Target, a YCII-related domain-containing protein from Flaviaesturariibacter: MFLINLTYRVAPDEVDRHLDAHRVFLERGYADGHFICSGPKAPRTGGIILARGDYDSIMRLIAEDPFYVHSVAEYHLQEFQPTMWAKGFDLTPGPSPGGEG

Starting nanobody, numbered sequentially along its chain: QVQLVESGGSLVQPGGSLRLSCAASGRTSDIVSMGWFRQAPGKEREFVAAILVVVDAPNYADSAKGRFTLSRDNTKNTVYLQMNSLKPDDTAVYYCAAVDRHQGIIFTGNFAYWGQGTQVTVSS

The two are predicted to dock like this:
Amino acid sequence: MFLINLTYRVAPDEVDRHLDAHRVFLERGYADGHFICSGPKAPRTGGIILARGDYDSIMRLIAEDPFYVHSVAEYHLQEFQPTMWAKGFDLTPGPSPGGEG
Amino acid sequence: QVQLVESGGSLVQPGGSLRLSCAASGRTSDIVSMGWFRQAPGKEREFVAAILVVVDAPNYADSAKGRFTLSRDNTKNTVYLQMNSLKPDDTAVYYCAAVDRHQGIIFTGNFAYWGQGTQVTVSS
Repeated sequence: MFLINLTYRVAPDEVDRHLDAHRVFLERGYADGHFICSGPKAPRTGGIILARGDYDSIMRLIAEDPFYVHSVAEYHLQEFQPTMWAKGFDLTPGPSPGGEG
Repeated sequence: QVQLVESGGSLVQPGGSLRLSCAASGRTSDIVSMGWFRQAPGKEREFVAAILVVVDAPNYADSAKGRFTLSRDNTKNTVYLQMNSLKPDDTAVYYCAAVDRHQGIIFTGNFAYWGQGTQVTVSS
């Protein structure tokens, strides 16, 4: 699994210009089964995406992110091996639209 | 374990063009991103452009968009920065940088490998 940590490097107005397109990207990642959850950081300095898939698939997804294409965010990718799960986690892949990640 | 060597820095007139090259050697198969940063005297190092090597997907800083083009030659593990319409504000030392998959960083901020830098001077 991967933790994708985005840190914004542009002003909030520039982030907002690309936010709708970024949400479309997130919806594709959820529909493909790659994204588990995502959301803005508190405070709003970036976002986090929890994802599964192989490294090349995750890199291909990131390359399609408007936040990558327009240099809105830095990306820090941390792979980890989950050994514990909450009951019912990943059994009902539901979209989490309207956030940012 | 990765070495980066820049070349192509020169003195050029405003409106001119330069092509920078960065050759990677060592454990290059693990490189996930390569890019360019620059530092003008008295300023912090700033991002210019980077490419995700797996999918050849570049991204650019606002100051570079429309004027600079990043490309890669897979057979030579080399990235190029084509710089057009150069302005005096583009005067800086340009550094090649790379990150491999073991560092968990895809691009931009804290690249693990850095070249020695190549000087670009745009003077009227």

All structures and outcomes here were computed, and none was confirmed by experiment.

## Design 1: G104N

Binder G104, in CDR3, made a backbone-to-backbone hydrogen bond with target L77. By prediction, G104N left binding about the same. Asparagine kept that bond, packed against target H76 and hydrogen-bonded to target H76 and Q78. Extra polar contacts may only repay the cost of displacing water. The edit was not kept.

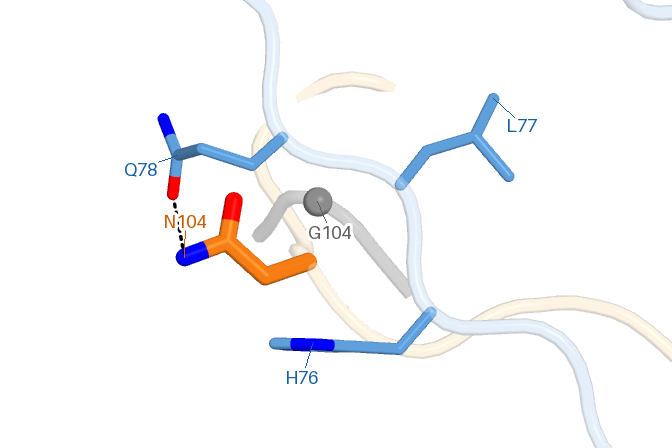
G104N beside target H76, L77 and Q78, with the old side chain gray, the new one orange and target residues blue. Here and below, any dashes link polar atoms that lie close in one sampled model; a bond that most other predictions lack is treated as absent in the text.

## Design 2: V32L+L52E+I106A

Binder V32 (CDR1) touched target Y55, and L52 (CDR2) lay against target M59, A63 and Y68. I106 (CDR3) contacted target M59, Y75 and L77, pairing backbones with Y75. The triple mutant was expected to bind less avidly than the parent sequence and was dropped. No reliable pose emerged. Adding charge and removing bulk at a hydrophobic patch could each have contributed.

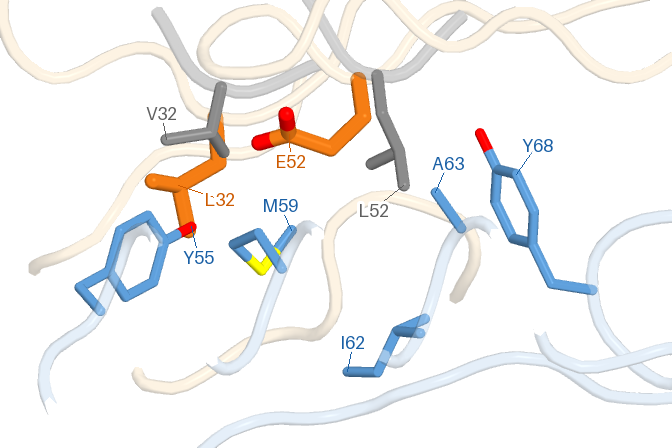
L52E and V32L with target Y55, M59, I62, A63 and Y68.

## Design 3: L52I+V55L

Both edits fell in CDR2, where L52 met target M59, A63 and Y68, and V55 rested on target R60. In the model, this mutant looked like a step backward and was discarded. Its placement was uncertain. Both edits preserved hydrophobicity, so shape was a plausible cause, though their effects could not be separated.

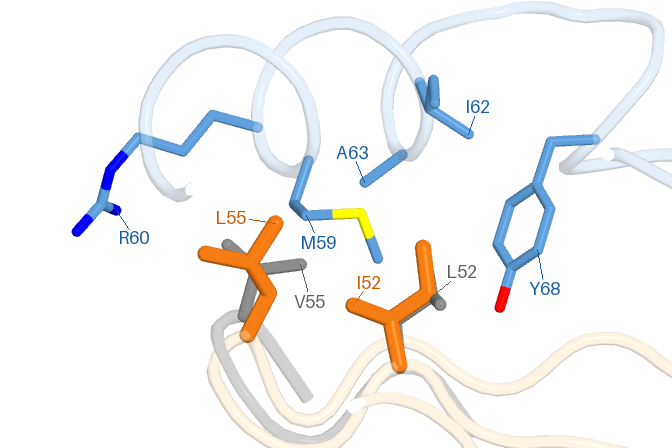
L52I and V55L with target M59, R60, I62, A63 and Y68.

## Design 4: G104A

This edit added a methyl group where binder G104 paired with the backbone of target L77. G104A was predicted to be neutral, although without a trustworthy pose its contacts could not be read. The parent sequence stood.

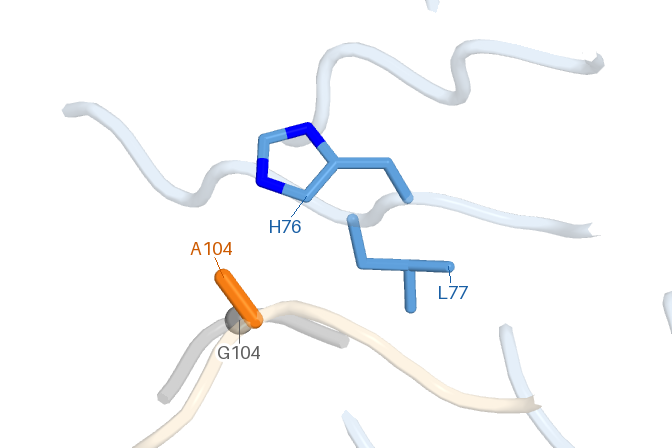
G104A near target H76 and L77.

## Design 5: L52W

Binder L52 sat against the helical target residues M59, A63 and Y68. With L52W, the binder was expected to hold the target less avidly than the parent sequence, so leucine stayed. The model settled on no clear arrangement. Tryptophan's rigid double ring may have been too large for the site.

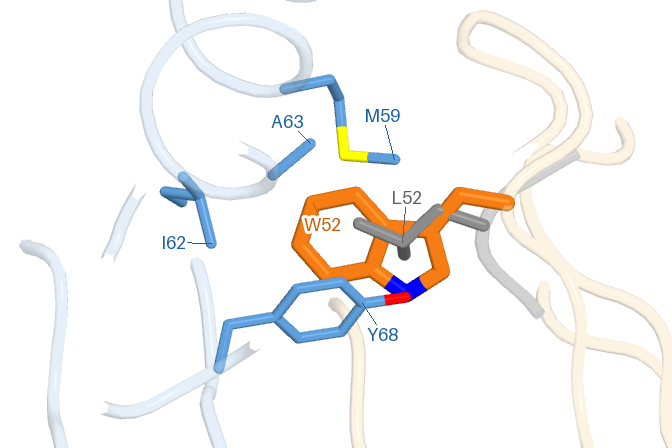
L52W with target M59, I62, A63 and Y68.

## Design 6: I51S+F107Y

Binder I51 (CDR2) only grazed target Y68, while F107 (CDR3) packed against target Y68, E74 and Y75. The computed result looked like a wash, and neither edit was retained. S51 remained marginal, and Y107 instead leaned on and hydrogen-bonded to target R9. That polar contact may have offset the lost packing.

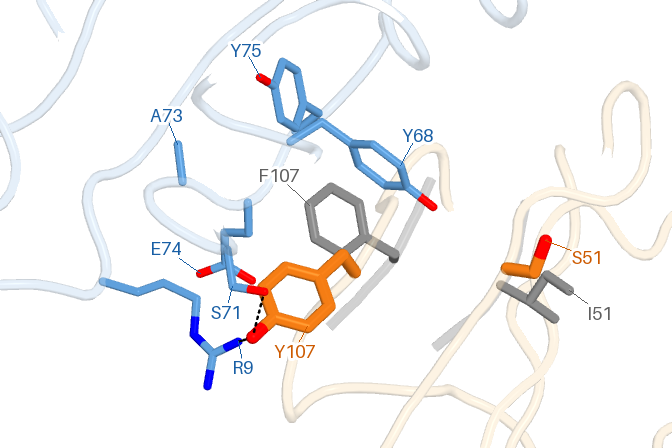
F107Y and I51S with target R9, Y68, S71, A73, E74 and Y75.

## Design 7: I105L

Binder I105, in CDR3, lay against target H76. By prediction, I105L made little difference and was set aside. Leucine merely brushed target Y75, H76 and L77, while binder T108 gained a backbone hydrogen bond to target R9. In this pose, the branching at position 105 seemed to matter little.

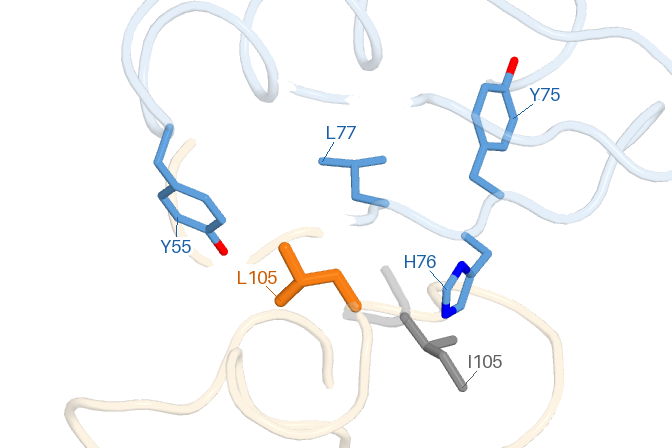
I105L with target Y55, Y75, H76 and L77.

## Design 8: A50D

Binder A50, in CDR2, made only glancing contact with target Y68. The A50D binder was expected to bind less avidly than the parent sequence and was dropped. No dependable pose was found. A carboxylate here may have been shielded from water without a compensating partner.

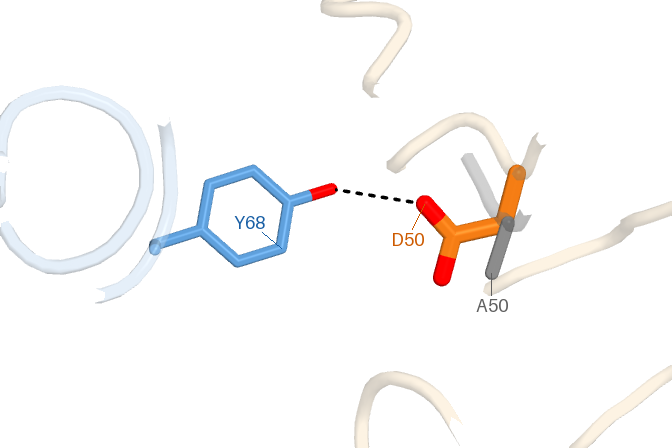
A50D near target Y68.

## Design 9: G104S+T108V

In CDR3, G104 paired with the backbone of target L77, while T108 touched target R9 and E74 and hydrogen-bonded to R9. The mutant looked about even in the model and was not kept. S104 preserved the backbone bond. V108, lacking a hydroxyl, retained only the E74 contact, and binder L52 lost target M59. The R9 bond was apparently dispensable.

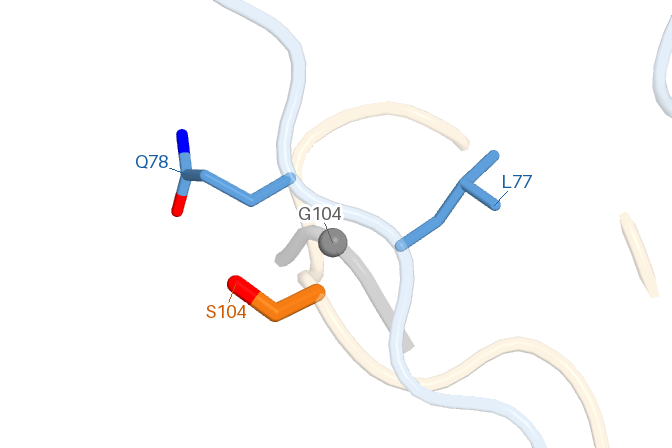
G104S beside target L77 and Q78.

## Design 10: I106N+T108P

Binder I106 contacted target M59, Y75 and L77 and paired backbones with Y75, while T108 engaged target R9 and E74. I106N+T108P was predicted to boost binding greatly and became the parent sequence.

N106 only skimmed target Y75 and H76, and P108 lay against target E74. Binder I105 took over the backbone bond to target L77 from G104 and reached target Y55, which binder V32 left. Binder R101 gained a salt bridge with target E79. CDR3 seemed to have slid by one residue along the target strand, perhaps helped by proline's rigidity, but neither edit was tested alone.

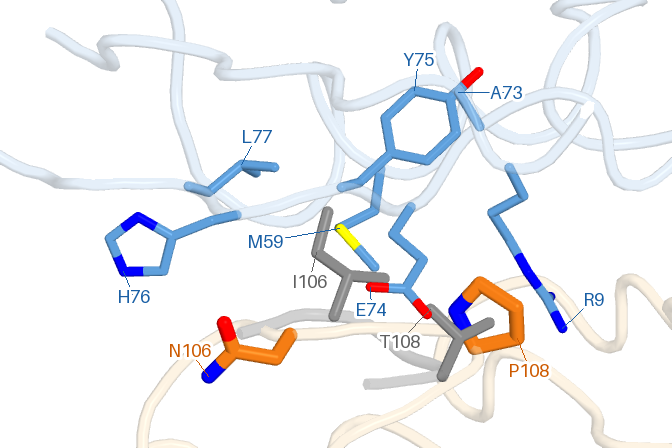
I106N and T108P with target R9, M59, A73, E74, Y75, H76 and L77.

## Design 11: N59E+I105G+N106Y

Binder N59 (CDR2) rested on target Y68 and hydrogen-bonded to its backbone and to target S71. I105 contacted target Y55 and L77, pairing backbones with L77, while N106 was peripheral. This mutant was expected to bind far less avidly than the parent sequence and was discarded. It had no convincing pose. Glutamate lacks asparagine's side-chain hydrogen-bond donor and glycine offers no side chain to pack, but the blame could not be divided.

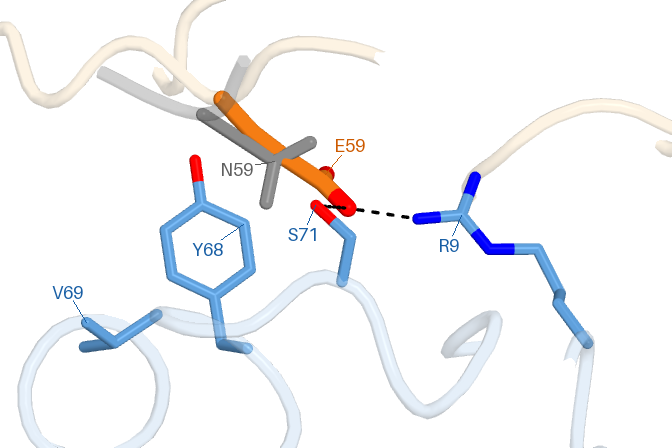
N59E with target R9, Y68, V69 and S71.

## Design 12: V54I+V99I

Binder V54 (CDR2) touched target Y55, D56 and M59, whereas V99 (CDR3) had no stable target contact. The prediction looked like a wash, leaving the parent sequence unchanged. I54 kept the same partners and I99 found none, so the added carbons seemingly contributed little. Binder N106 gained packing with target H76, while binder A57 lost target A63.

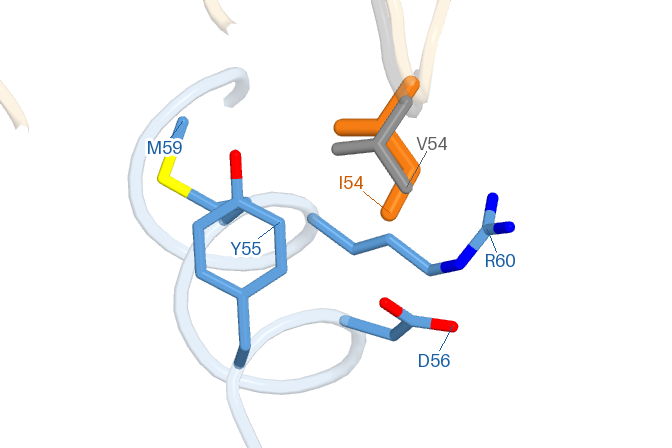
V54I with target Y55, D56, M59 and R60.

## Design 13: L52I

Binder L52 now lay against target M59 and Y68. By prediction, L52I severely compromised binding and was not kept. Isoleucine retained both partners and added target A63, while binder V32 reached target M59 and binder V54 reached target R60. However, binder A57 left target A63, and the salt bridge from binder R101 to target E79 disappeared. These losses may have mattered, though the contacts did not clearly explain so large a drop.

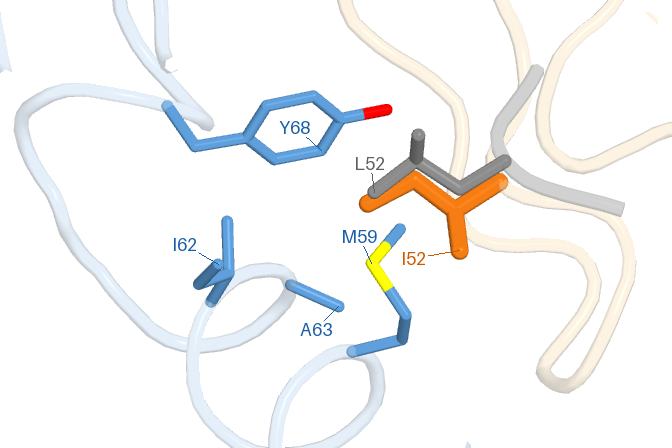
L52I with target M59, I62, A63 and Y68.

## Design 14: V54I+V55P+F111Y

Binder V54 contacted target Y55, D56 and M59, V55 touched target R60, and F111 (CDR3) had no lasting partner. The triple mutant was expected to bind more avidly than the parent sequence and replaced it.

I54 kept only target D56, P55 covered target R60 and A63, and Y111 remained unengaged. Binder P108 gained a backbone hydrogen bond to target R9, while binder A57 lost target A63. Proline may have stiffened CDR2 in a useful shape, but no variant isolated it.

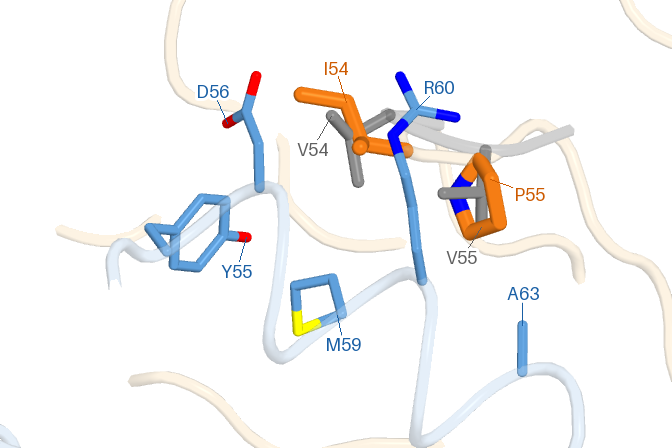
V54I and V55P with target Y55, D56, M59, R60 and A63.

## Design 15: L52I

In the new parent sequence, binder L52 touched target M59, A63 and Y68. Here the L52I mutant looked like an improvement in the model and was carried forward. I52 kept those contacts and added a backbone hydrogen bond to target Y68, while binder I54 gained target Y55, M59 and R60. Isoleucine branches nearer the backbone than leucine, a shape that may have suited CDR2 only once I54 and P55 were present.

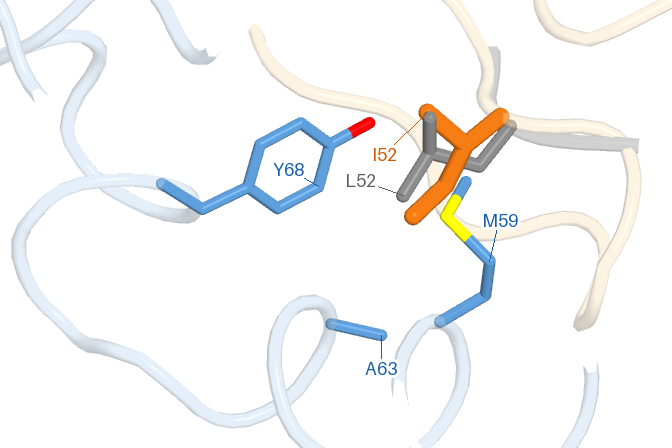
L52I with target M59, A63 and Y68.

## Design 16: N106T+F107W

Binder N106 lightly touched target Y75 and H76. F107 nestled among target M59, I62, Y68, Y75 and L77 and paired backbones with Y75, much as I106 originally had. N106T+F107W was predicted to weaken binding sharply and was dropped.

T106 stayed peripheral, while W107 lost target Y68 but kept the other contacts. Binder I54 lost target Y55 and M59, although binder V32 regained target Y55 and binder N59 bonded to target S71. The larger ring may have displaced CDR2, but a role for threonine could not be excluded.

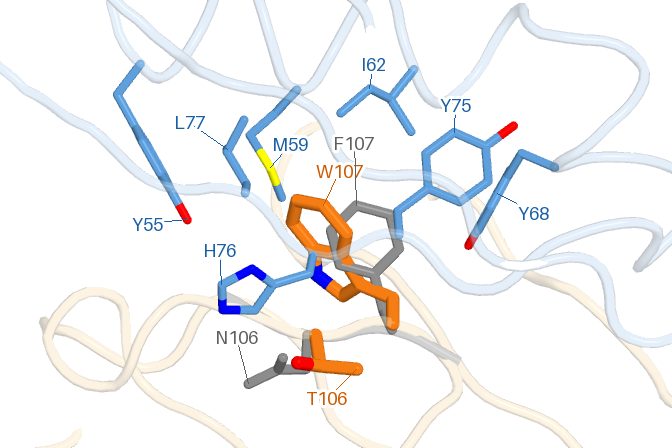
F107W and N106T with target Y55, M59, I62, Y68, Y75, H76 and L77.

## What the predictions favored

Design 15 was best overall, with a confidently modelled interface and far better predicted binding than the start. It carried L52I+V54I+V55P+I106N+T108P+F111Y.

Final sequence: QVQLVESGGSLVQPGGSLRLSCAASGRTSDIVSMGWFRQAPGKEREFVAAIIVIPDAPNYADSAKGRFTLSRDNTKNTVYLQMNSLKPDDTAVYYCAAVDRHQGINFPGNYAYWGQGTQVTVSS

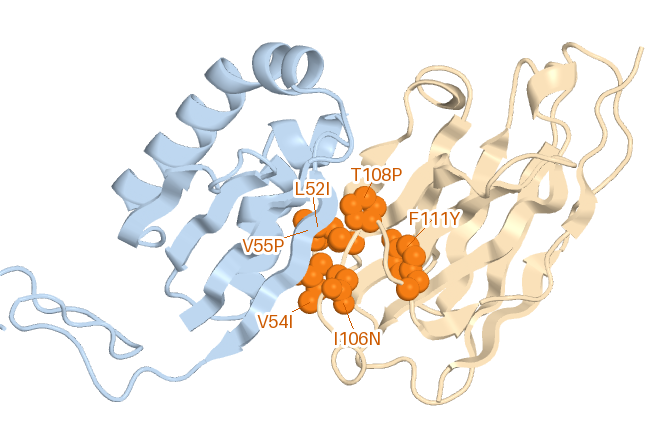
The final complex, with the target pale blue, the binder pale orange and side chains that differ from the start as orange spheres.

The predictions favored hydrophobic side chains fitted between the target's helices and its neighboring strand. In CDR3, I105 covered target Y55 and L77, and F107 filled the patch around target M59, I62 and Y68. Their backbones paired with target L77 and Y75, respectively. The favored loop also carried polar N106, rigid P108 beside target E74, and positive R101 opposite target E79.

In CDR2, the models preferred compact nonpolar residues, with I52, I54 and P55 spanning target Y55 to A63. The amide of binder N59 bonded to the backbone of target Y68, and the backbone of framework Y60 bonded to target S71.

The predictions argued against aspartate at binder position 50, tryptophan at 52, and isoleucine at 52 without the accompanying edits of design 14. Less certainly, because they came in combinations, they disfavored glutamate at 52 or 59, glycine at 105 and tryptophan at 107.